Reshaping a nanobody against FAD assembly factor SdhE

The surface that our nanobody covered on FAD assembly factor SdhE was part helix and part loop. The helices offered leucine and methionine side chains, with charged residues at their edge. Beside them ran a loop near the end of the chain, mixing hydrophobic and acidic residues.

Here is the target sequence: MDRDTRLKRLRFRAWHRGTKEADLLVGGYFDQLAAGWSDAEIDWFETLLEEQDVDIMAWALGSQPVPPQWQGPMMDRLRQLDYIPVEK

And here is the nanobody we started from: EVQLVESGGGLVQPGRSLTLSCAASGFSIRLALMGWYRQAPGKQRELVAAIQLSRTKYADSVKGRFTISRDNAKNSIYLQMNSLRPEDTALYYCAKAQGVTIDLGLGGPAAYWGQGTQVTVSS

The predicted pose of the binder on its target:
Amino acid sequence: MDRDTRLKRLRFRAWHRGTKEADLLVGGYFDQLAAGWSDAEIDWFETLLEEQDVDIMAWALGSQPVPPQWQGPMMDRLRQLDYIPVEK
Amino acid sequence: EVQLVESGGGLVQPGRSLTLSCAASGFSIRLALMGWYRQAPGKQRELVAAIQLSRTKYADSVKGRFTISRDNAKNSIYLQMNSLRPEDTALYYCAKAQGVTIDLGLGGPAAYWGQGTQVTVSS
Repeated sequence: MDRDTRLKRLRFRAWHRGTKEADLLVGGYFDQLAAGWSDAEIDWFETLLEEQDVDIMAWALGSQPVPPQWQGPMMDRLRQLDYIPVEK
Repeated sequence: EVQLVESGGGLVQPGRSLTLSCAASGFSIRLALMGWYRQAPGKQRELVAAIQLSRTKYADSVKGRFTISRDNAKNSIYLQMNSLRPEDTALYYCAKAQGVTIDLGLGGPAAYWGQGTQVTVSS
């Protein structure tokens, strides 16, 4: 699967989490940052999407500590919360 | 451009109420860690109340009297201040935190501040 097709599928998954809050966080993160990701960073994000949204949100919003396997620069960026689009 | 605009301050007698508003633009407040801070003359700025999603935190001095709330549709937060006391006199600031902290305090550098709205409680 080429990179462009892979990213299009990941974008669909990122924006279809099932709650407005998870869509905005995960989808907004993807839309702001994914164009600059390396293959390893794409792999990291794709694997993160296999976790449950309640866990992803708890880590990103700081209501639970980040597990060691998810710690790192990608998670640090997710926790900045500066990529959330303005709603209409 | 991120902007925070506070309003609703004024001069009130002790025991009265005020509602402060903070209109945000340039970002969504829905997931943001937002707070009200205050600074009285000669004192350090202190957290009054913070909100993120359904989580709230209050300074001990205002618990039971002040209520923070968020209106996602208006992209705004509010501070309802009841039973005001002279020691509540301060310049009140709306703030958006950089990232998150579990204690909702000043963890990390604050990203943005408003210019503040003055609340004066005097007989």

Every structure and binding outcome I describe came from computational prediction, and none was measured. Residues are numbered sequentially along each chain, without an antibody numbering scheme.

At the start, all three binding loops took part. In CDR1, binder R30 formed salt bridges with target E21 and E87, close to the like charge of target K20, while binder L31 lay against target E21, L25, M57 and I84. CDR2 gathered around target L61. In CDR3, binder V100 rested on target L61 and L81. Each new design was built from, and compared with, the best so far, which I will call the reference.

1. The predicted effect of S28→W with V100→Y was far weaker binding. Binder S28 had only brushed target I84, P85 and V86, while binder V100 had sat against leucines. With both aromatic rings added, the binder could not be placed reliably. Crowding was a plausible cause, though we could not say at which position. The starting design remained the reference.

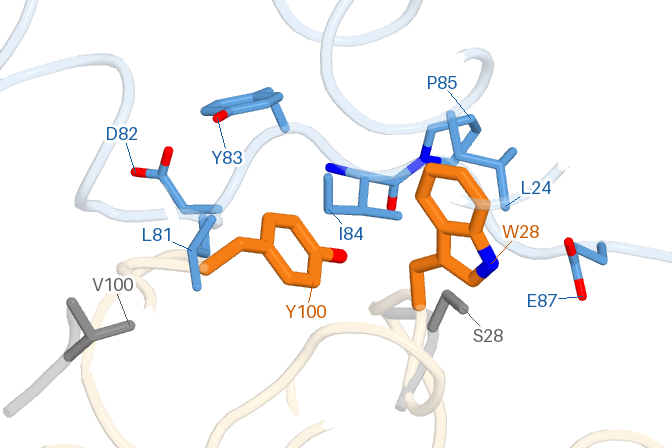
Binder S28→W and V100→Y overlaid on the reference pose near target L81, I84 and P85, with old side chains gray, new ones orange and target residues blue. These views use one predicted model apiece and draw its polar contacts as dashes; the text follows the consensus of the predictions, so the two can differ.

2. For F27→M, L31→F and L104→F, the predicted verdict was favorable. Binder M27 settled against target D82, where the old ring had only grazed target V86. Binder F31 kept the leucine's partners and also reached target L61 and L81, perhaps filling that hydrophobic patch more fully. Binder position 104, in CDR3, made no lasting contact either way. Hydrogen bonds appeared from binder S28, Q52 and K96 to the backbone of target I84, L61 and Q80, respectively, although binder R30 lost its salt bridge to target E21. No single substitution could claim the gain, and all three entered the reference.

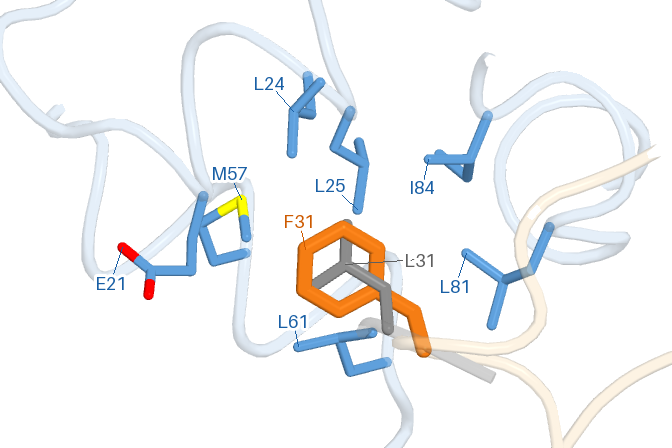
Binder L31→F among target E21, L25, M57, L61, L81 and I84.

3. With M27→A, Q98→H and I102→S, the binder was predicted to hold the target less firmly. Binder A27 gave up the contact with target D82. In CDR3, binder H98 lost a faint touch on target R79 and Q80, and binder S102 lost the isoleucine's packing against target S63, Q64 and P65. Contacts elsewhere shifted both ways, but the shortened side chains may have cost too much buried surface. The reference stood.

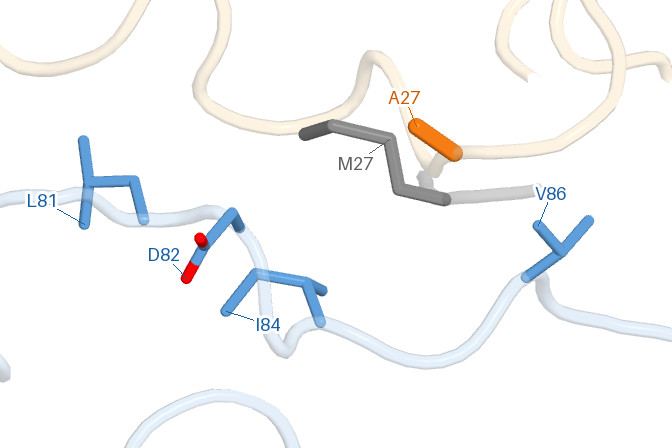
Binder M27→A with target L81, D82, I84 and V86.

4. The expected effect of S28→G alone was stronger binding. Binder G28 kept the backbone-to-backbone hydrogen bond with target I84 while shedding the serine's packing there, and binder N75, in the framework, came to rest on target V86. Why would removing atoms help? Glycine has no side chain and adopts unusual backbone angles easily, so it probably let CDR1 fit the target loop more comfortably. This design became the reference.

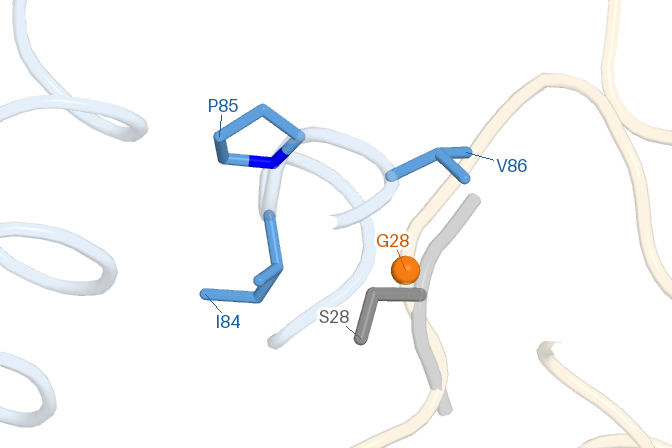
Binder S28→G beside target I84, P85 and V86.

5. Looking at L53→F, I102→M and Y112→P, the computed verdict was unfavorable. Binder F53, in CDR2, made fuller contact with target L61, but binder M102 and P112, in CDR3, lost slight contacts with target G62 and D82. Binder F31 also slipped off target L81, and binder K96 lost its hydrogen bond to target Q80. The added hydrophobic contact apparently did not compensate, and nothing was carried forward.

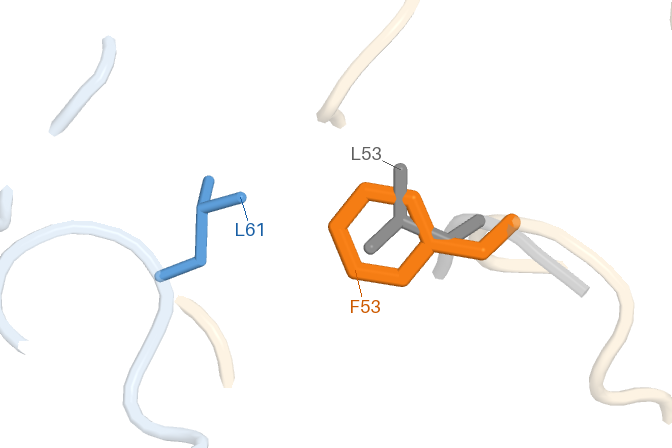
Binder L53→F next to target L61.

6. With G28→Y alone, the binder's modelled hold was far less firm. Binder G28 had been hydrogen-bonded to the backbone of target I84, and with tyrosine no dependable arrangement of the complex emerged. I infer that backbones approaching this closely left no room for a ring. Glycine stayed.

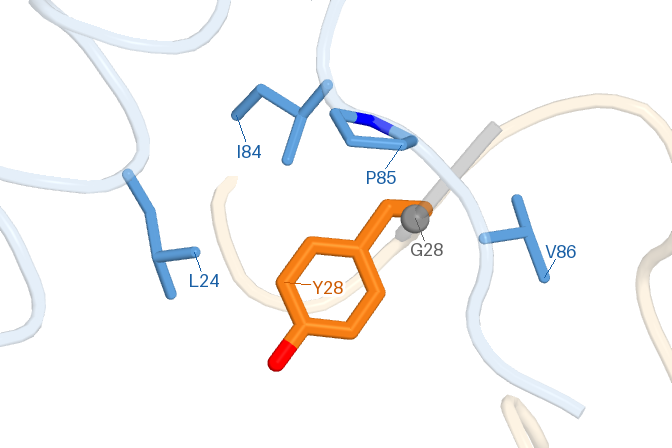
Binder G28→Y with target L24, I84, P85 and V86.

7. The predicted result of G28→N, F31→W and V100→A was much weaker binding. These substitutions added a side chain beside target I84, enlarged the ring lying on target L25 and M57, and trimmed the CDR3 contact with target L61 and G62. The binder's position became uncertain, leaving no new contacts to read. Any of the three could have contributed, and none was kept.

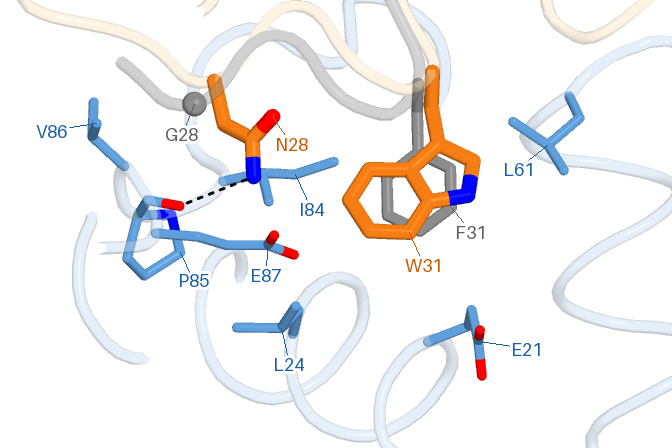
Binder F31→W and G28→N near target E21, L24, L61 and I84.

8. For Q52→R with S54→D, both in CDR2, the predicted verdict was favorable. In the reference, binder Q52 had only skimmed target L61 and L81. The longer arginine, a good hydrogen-bond donor, bonded to the backbone of target L61. Binder D54, like the serine before it, made no persistent contact. Binder V100 gained target R79, while binder F31 lost target L81 and binder K96 lost its bond to target Q80. Arginine seemed the likelier contributor, but it was not tested alone. Both substitutions joined the reference.

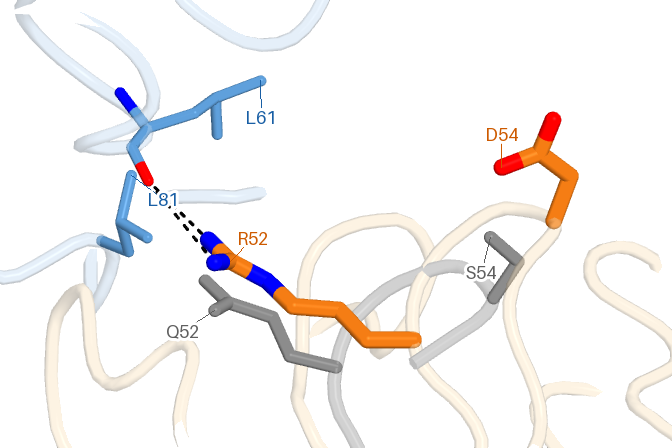
Binder Q52→R and S54→D with target L61 and L81.

9. With G28→Y and G99→H, the binder was expected to hold on far less firmly. Binder G28 had bonded to target I84, and binder G99, in CDR3, had lightly touched target R79, Q80 and L81. No trustworthy complex was found. The tyrosine had already done this alone, so we learned little about the histidine, and the reference was unchanged.

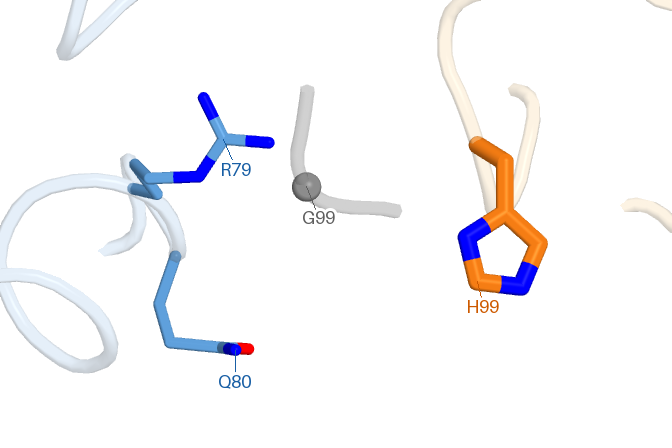
Binder G99→H overlaid on the reference pose beside target R79 and Q80.

10. The computed effect of G28→A, R30→G and I102→L was far weaker binding. The binder moved to a different pose, in which its A28 merely grazed target A40 and no longer bonded to target I84. Binder G30 could not replace the arginine's salt bridges to target E21 and E87, and binder L102 found no stable partner. Disturbing both CDR1 anchors may have released the original site. The design was dropped.

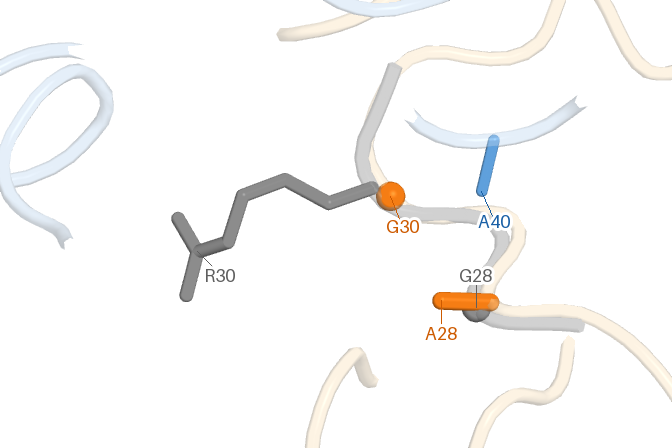
Binder R30→G and G28→A, with old and new binders overlaid, near target A40.

11. Looking at R30→Y, R52→Y and G99→A, the modelled verdict was strongly unfavorable. The binder's arginines had supplied salt bridges to target E21 and E87 and a hydrogen bond to target L61, while its G99 lay close to target Q80. Uncharged tyrosine cannot form a salt bridge, which may have mattered, but the new complex was too uncertain to show it. The reference stood.

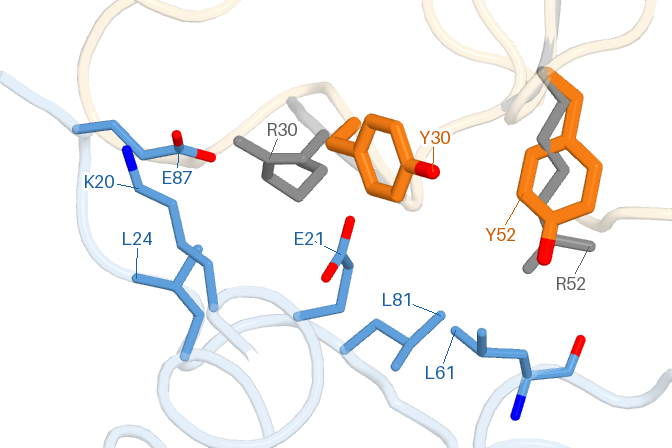
Binder R30→Y and R52→Y overlaid on the reference pose with target K20, E21, L61 and E87.

12. With R52→Q and V100→W, the binder was predicted to grip less firmly. Binder Q52 lost the arginine's hydrogen bond to the backbone of target L61. Binder W100 still lay on target L61 and L81, exchanging target R79 for G62. This fitted a useful role for the arginine, although the tryptophan could have shared the blame. Neither substitution was kept.

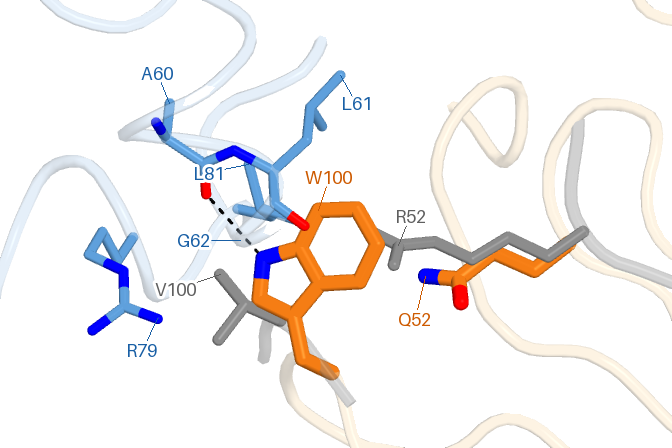
Binder V100→W and R52→Q among target L61, G62, R79 and L81.

13. The modelled effect of M27→F with G28→S was far weaker binding. Both were returns to starting residues. Binder F27 left target D82 and just brushed target V86. Binder S28 pressed against target I84 and V86, but the backbone hydrogen bond was gone. Serine had allowed that bond in design 2, alongside binder M27, so these neighbors probably set the loop's fit together. The reference kept methionine and glycine.

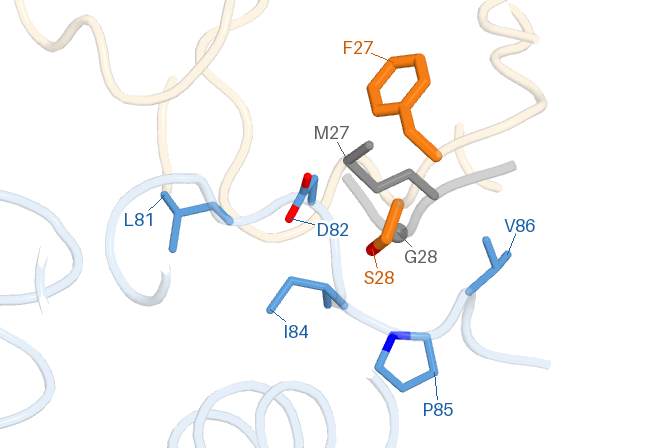
Binder G28→S and M27→F along target D82, I84, P85 and V86.

14. For V100→M alone, the predicted verdict was neutral. Binder M100 kept target L61 and R79 and traded target L81 for G62. A flexible hydrophobic side chain seemingly offered about as much as the compact one it replaced. With no clear gain, valine remained in the reference.

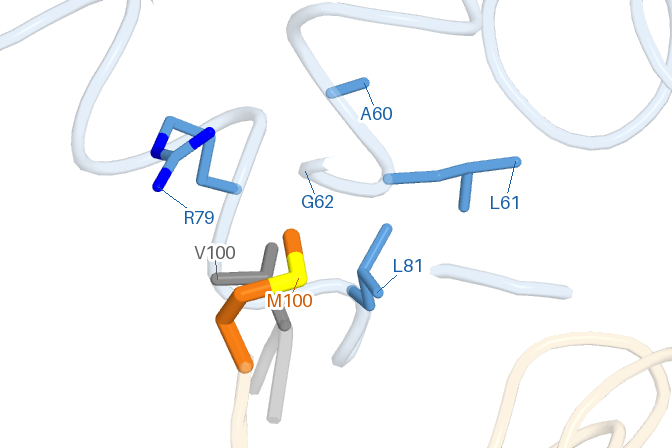
Binder V100→M with target A60, L61, G62, R79 and L81.

15. With G28→D, R52→K and G99→L, the binder's computed hold was much less firm. Aspartate put a charged side chain where glycine had met target I84, lysine changed the donor to target L61, and leucine added bulk near target R79 and Q80. No reliable placement remained to help separate these effects, and the design was set aside.

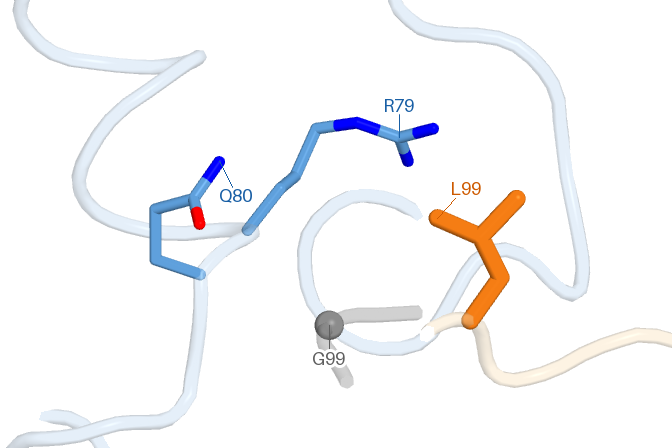
Binder G99→L overlaid on the reference pose next to target R79 and Q80.

16. The expected result of R30→K, F31→I and I102→T was far weaker binding. Lysine kept the charge facing target E21 and E87 but lacked arginine's broad hydrogen-bonding group. Isoleucine lacked the flat ring that had spanned target L25, M57 and L61. Binder I102 had only skimmed target G62, so I suspect the CDR1 substitutions, though the complex was too poorly defined to confirm that. The reference did not change.

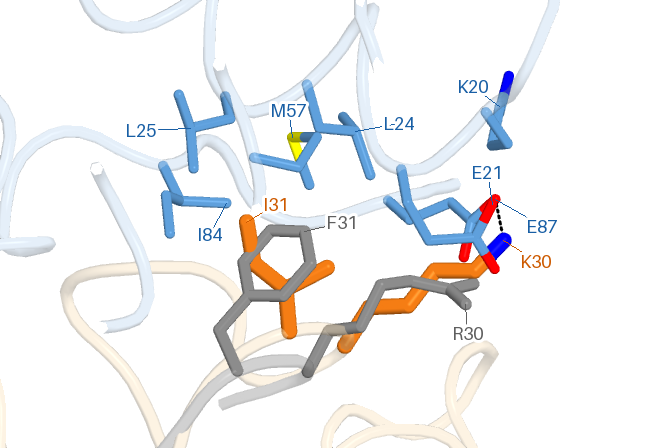
Binder F31→I and R30→K near target E21, L25, M57 and E87.

17. Looking at G26→A with F31→P, the predicted verdict was strongly unfavorable. Binder G26, in CDR1, had made only a glancing contact with target V86, whereas binder F31 had covered the hydrophobic patch. Proline removed that ring and restricted the backbone, possibly distorting the loop. The binder found no convincing position, and neither substitution went forward.

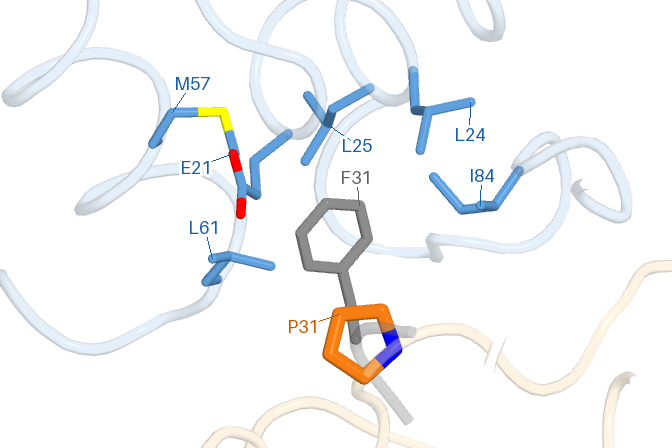
Binder F31→P overlaid on the reference pose among target L25, M57, L61 and I84.

18. With F31→Y alone, the binder was modelled as holding the target far less firmly. Binder F31 had nestled against target E21, L25, M57, L61 and I84, and one added hydroxyl was enough to leave the complex unresolved. Most likely that polar group found neither room nor a suitable hydrogen-bond partner in such greasy surroundings. Phenylalanine stayed.

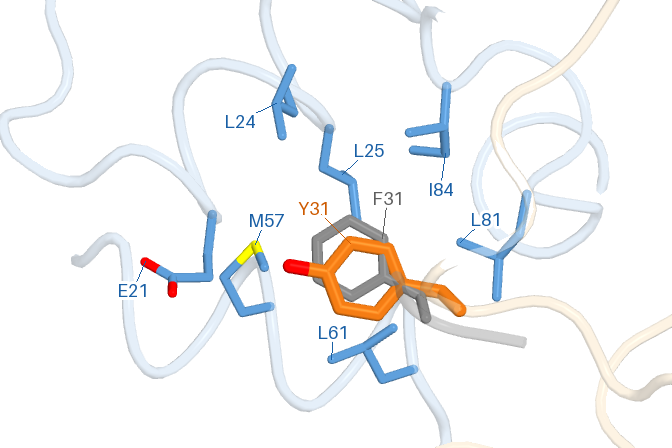
Binder F31→Y surrounded by target E21, L25, M57, L61 and I84.

The best design overall was therefore design 8, carrying F27→M, S28→G, L31→F, Q52→R, S54→D and L104→F. It was predicted to bind far better than the starting nanobody, and its interface was modelled with confidence.

Here is its sequence: EVQLVESGGGLVQPGRSLTLSCAASGMGIRFALMGWYRQAPGKQRELVAAIRLDRTKYADSVKGRFTISRDNAKNSIYLQMNSLRPEDTALYYCAKAQGVTIDFGLGGPAAYWGQGTQVTVSS

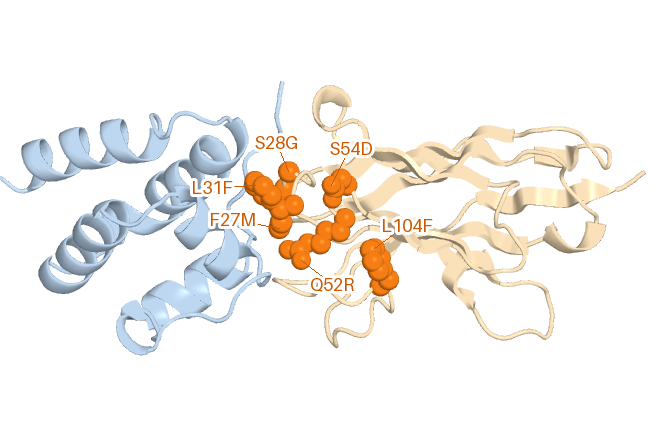
The whole final complex, with the target pale blue, the binder pale orange and side chains that differ from the start as orange spheres.

So what did this target want from a binder? Above all, the predictions favored a close-fitting CDR1. That meant glycine at binder position 28, its backbone hydrogen-bonded to target I84, and phenylalanine at binder position 31, lying across target L25, M57, L61 and I84. Single substitutions supported both choices. The predictions also favored binder M27 against target D82, binder R30 pairing with target E21 and E87, and, in CDR2, binder R52 reaching the backbone of target L61. Those three preferences were less certain, because each position changed only in company with others.

Binder position 100 suited a hydrophobic side chain against target L61 and R79, with valine and methionine about equal, and binder N75 added a framework contact with target V86. Binder D54 and F104 came along without lasting contacts or any demonstrated benefit of their own.

The predictions argued most clearly against a side chain at binder position 28, especially a bulky one, and against a hydroxyl on the ring at binder position 31. Designs that otherwise replaced that phenylalanine, gave up binder R30 or R52, or enlarged binder G99 also fared worse, though always with other substitutions present. The favored binder laid a nonpolar ring on the hydrophobic patch, placed arginines at its edges, and left room for the two backbones to meet.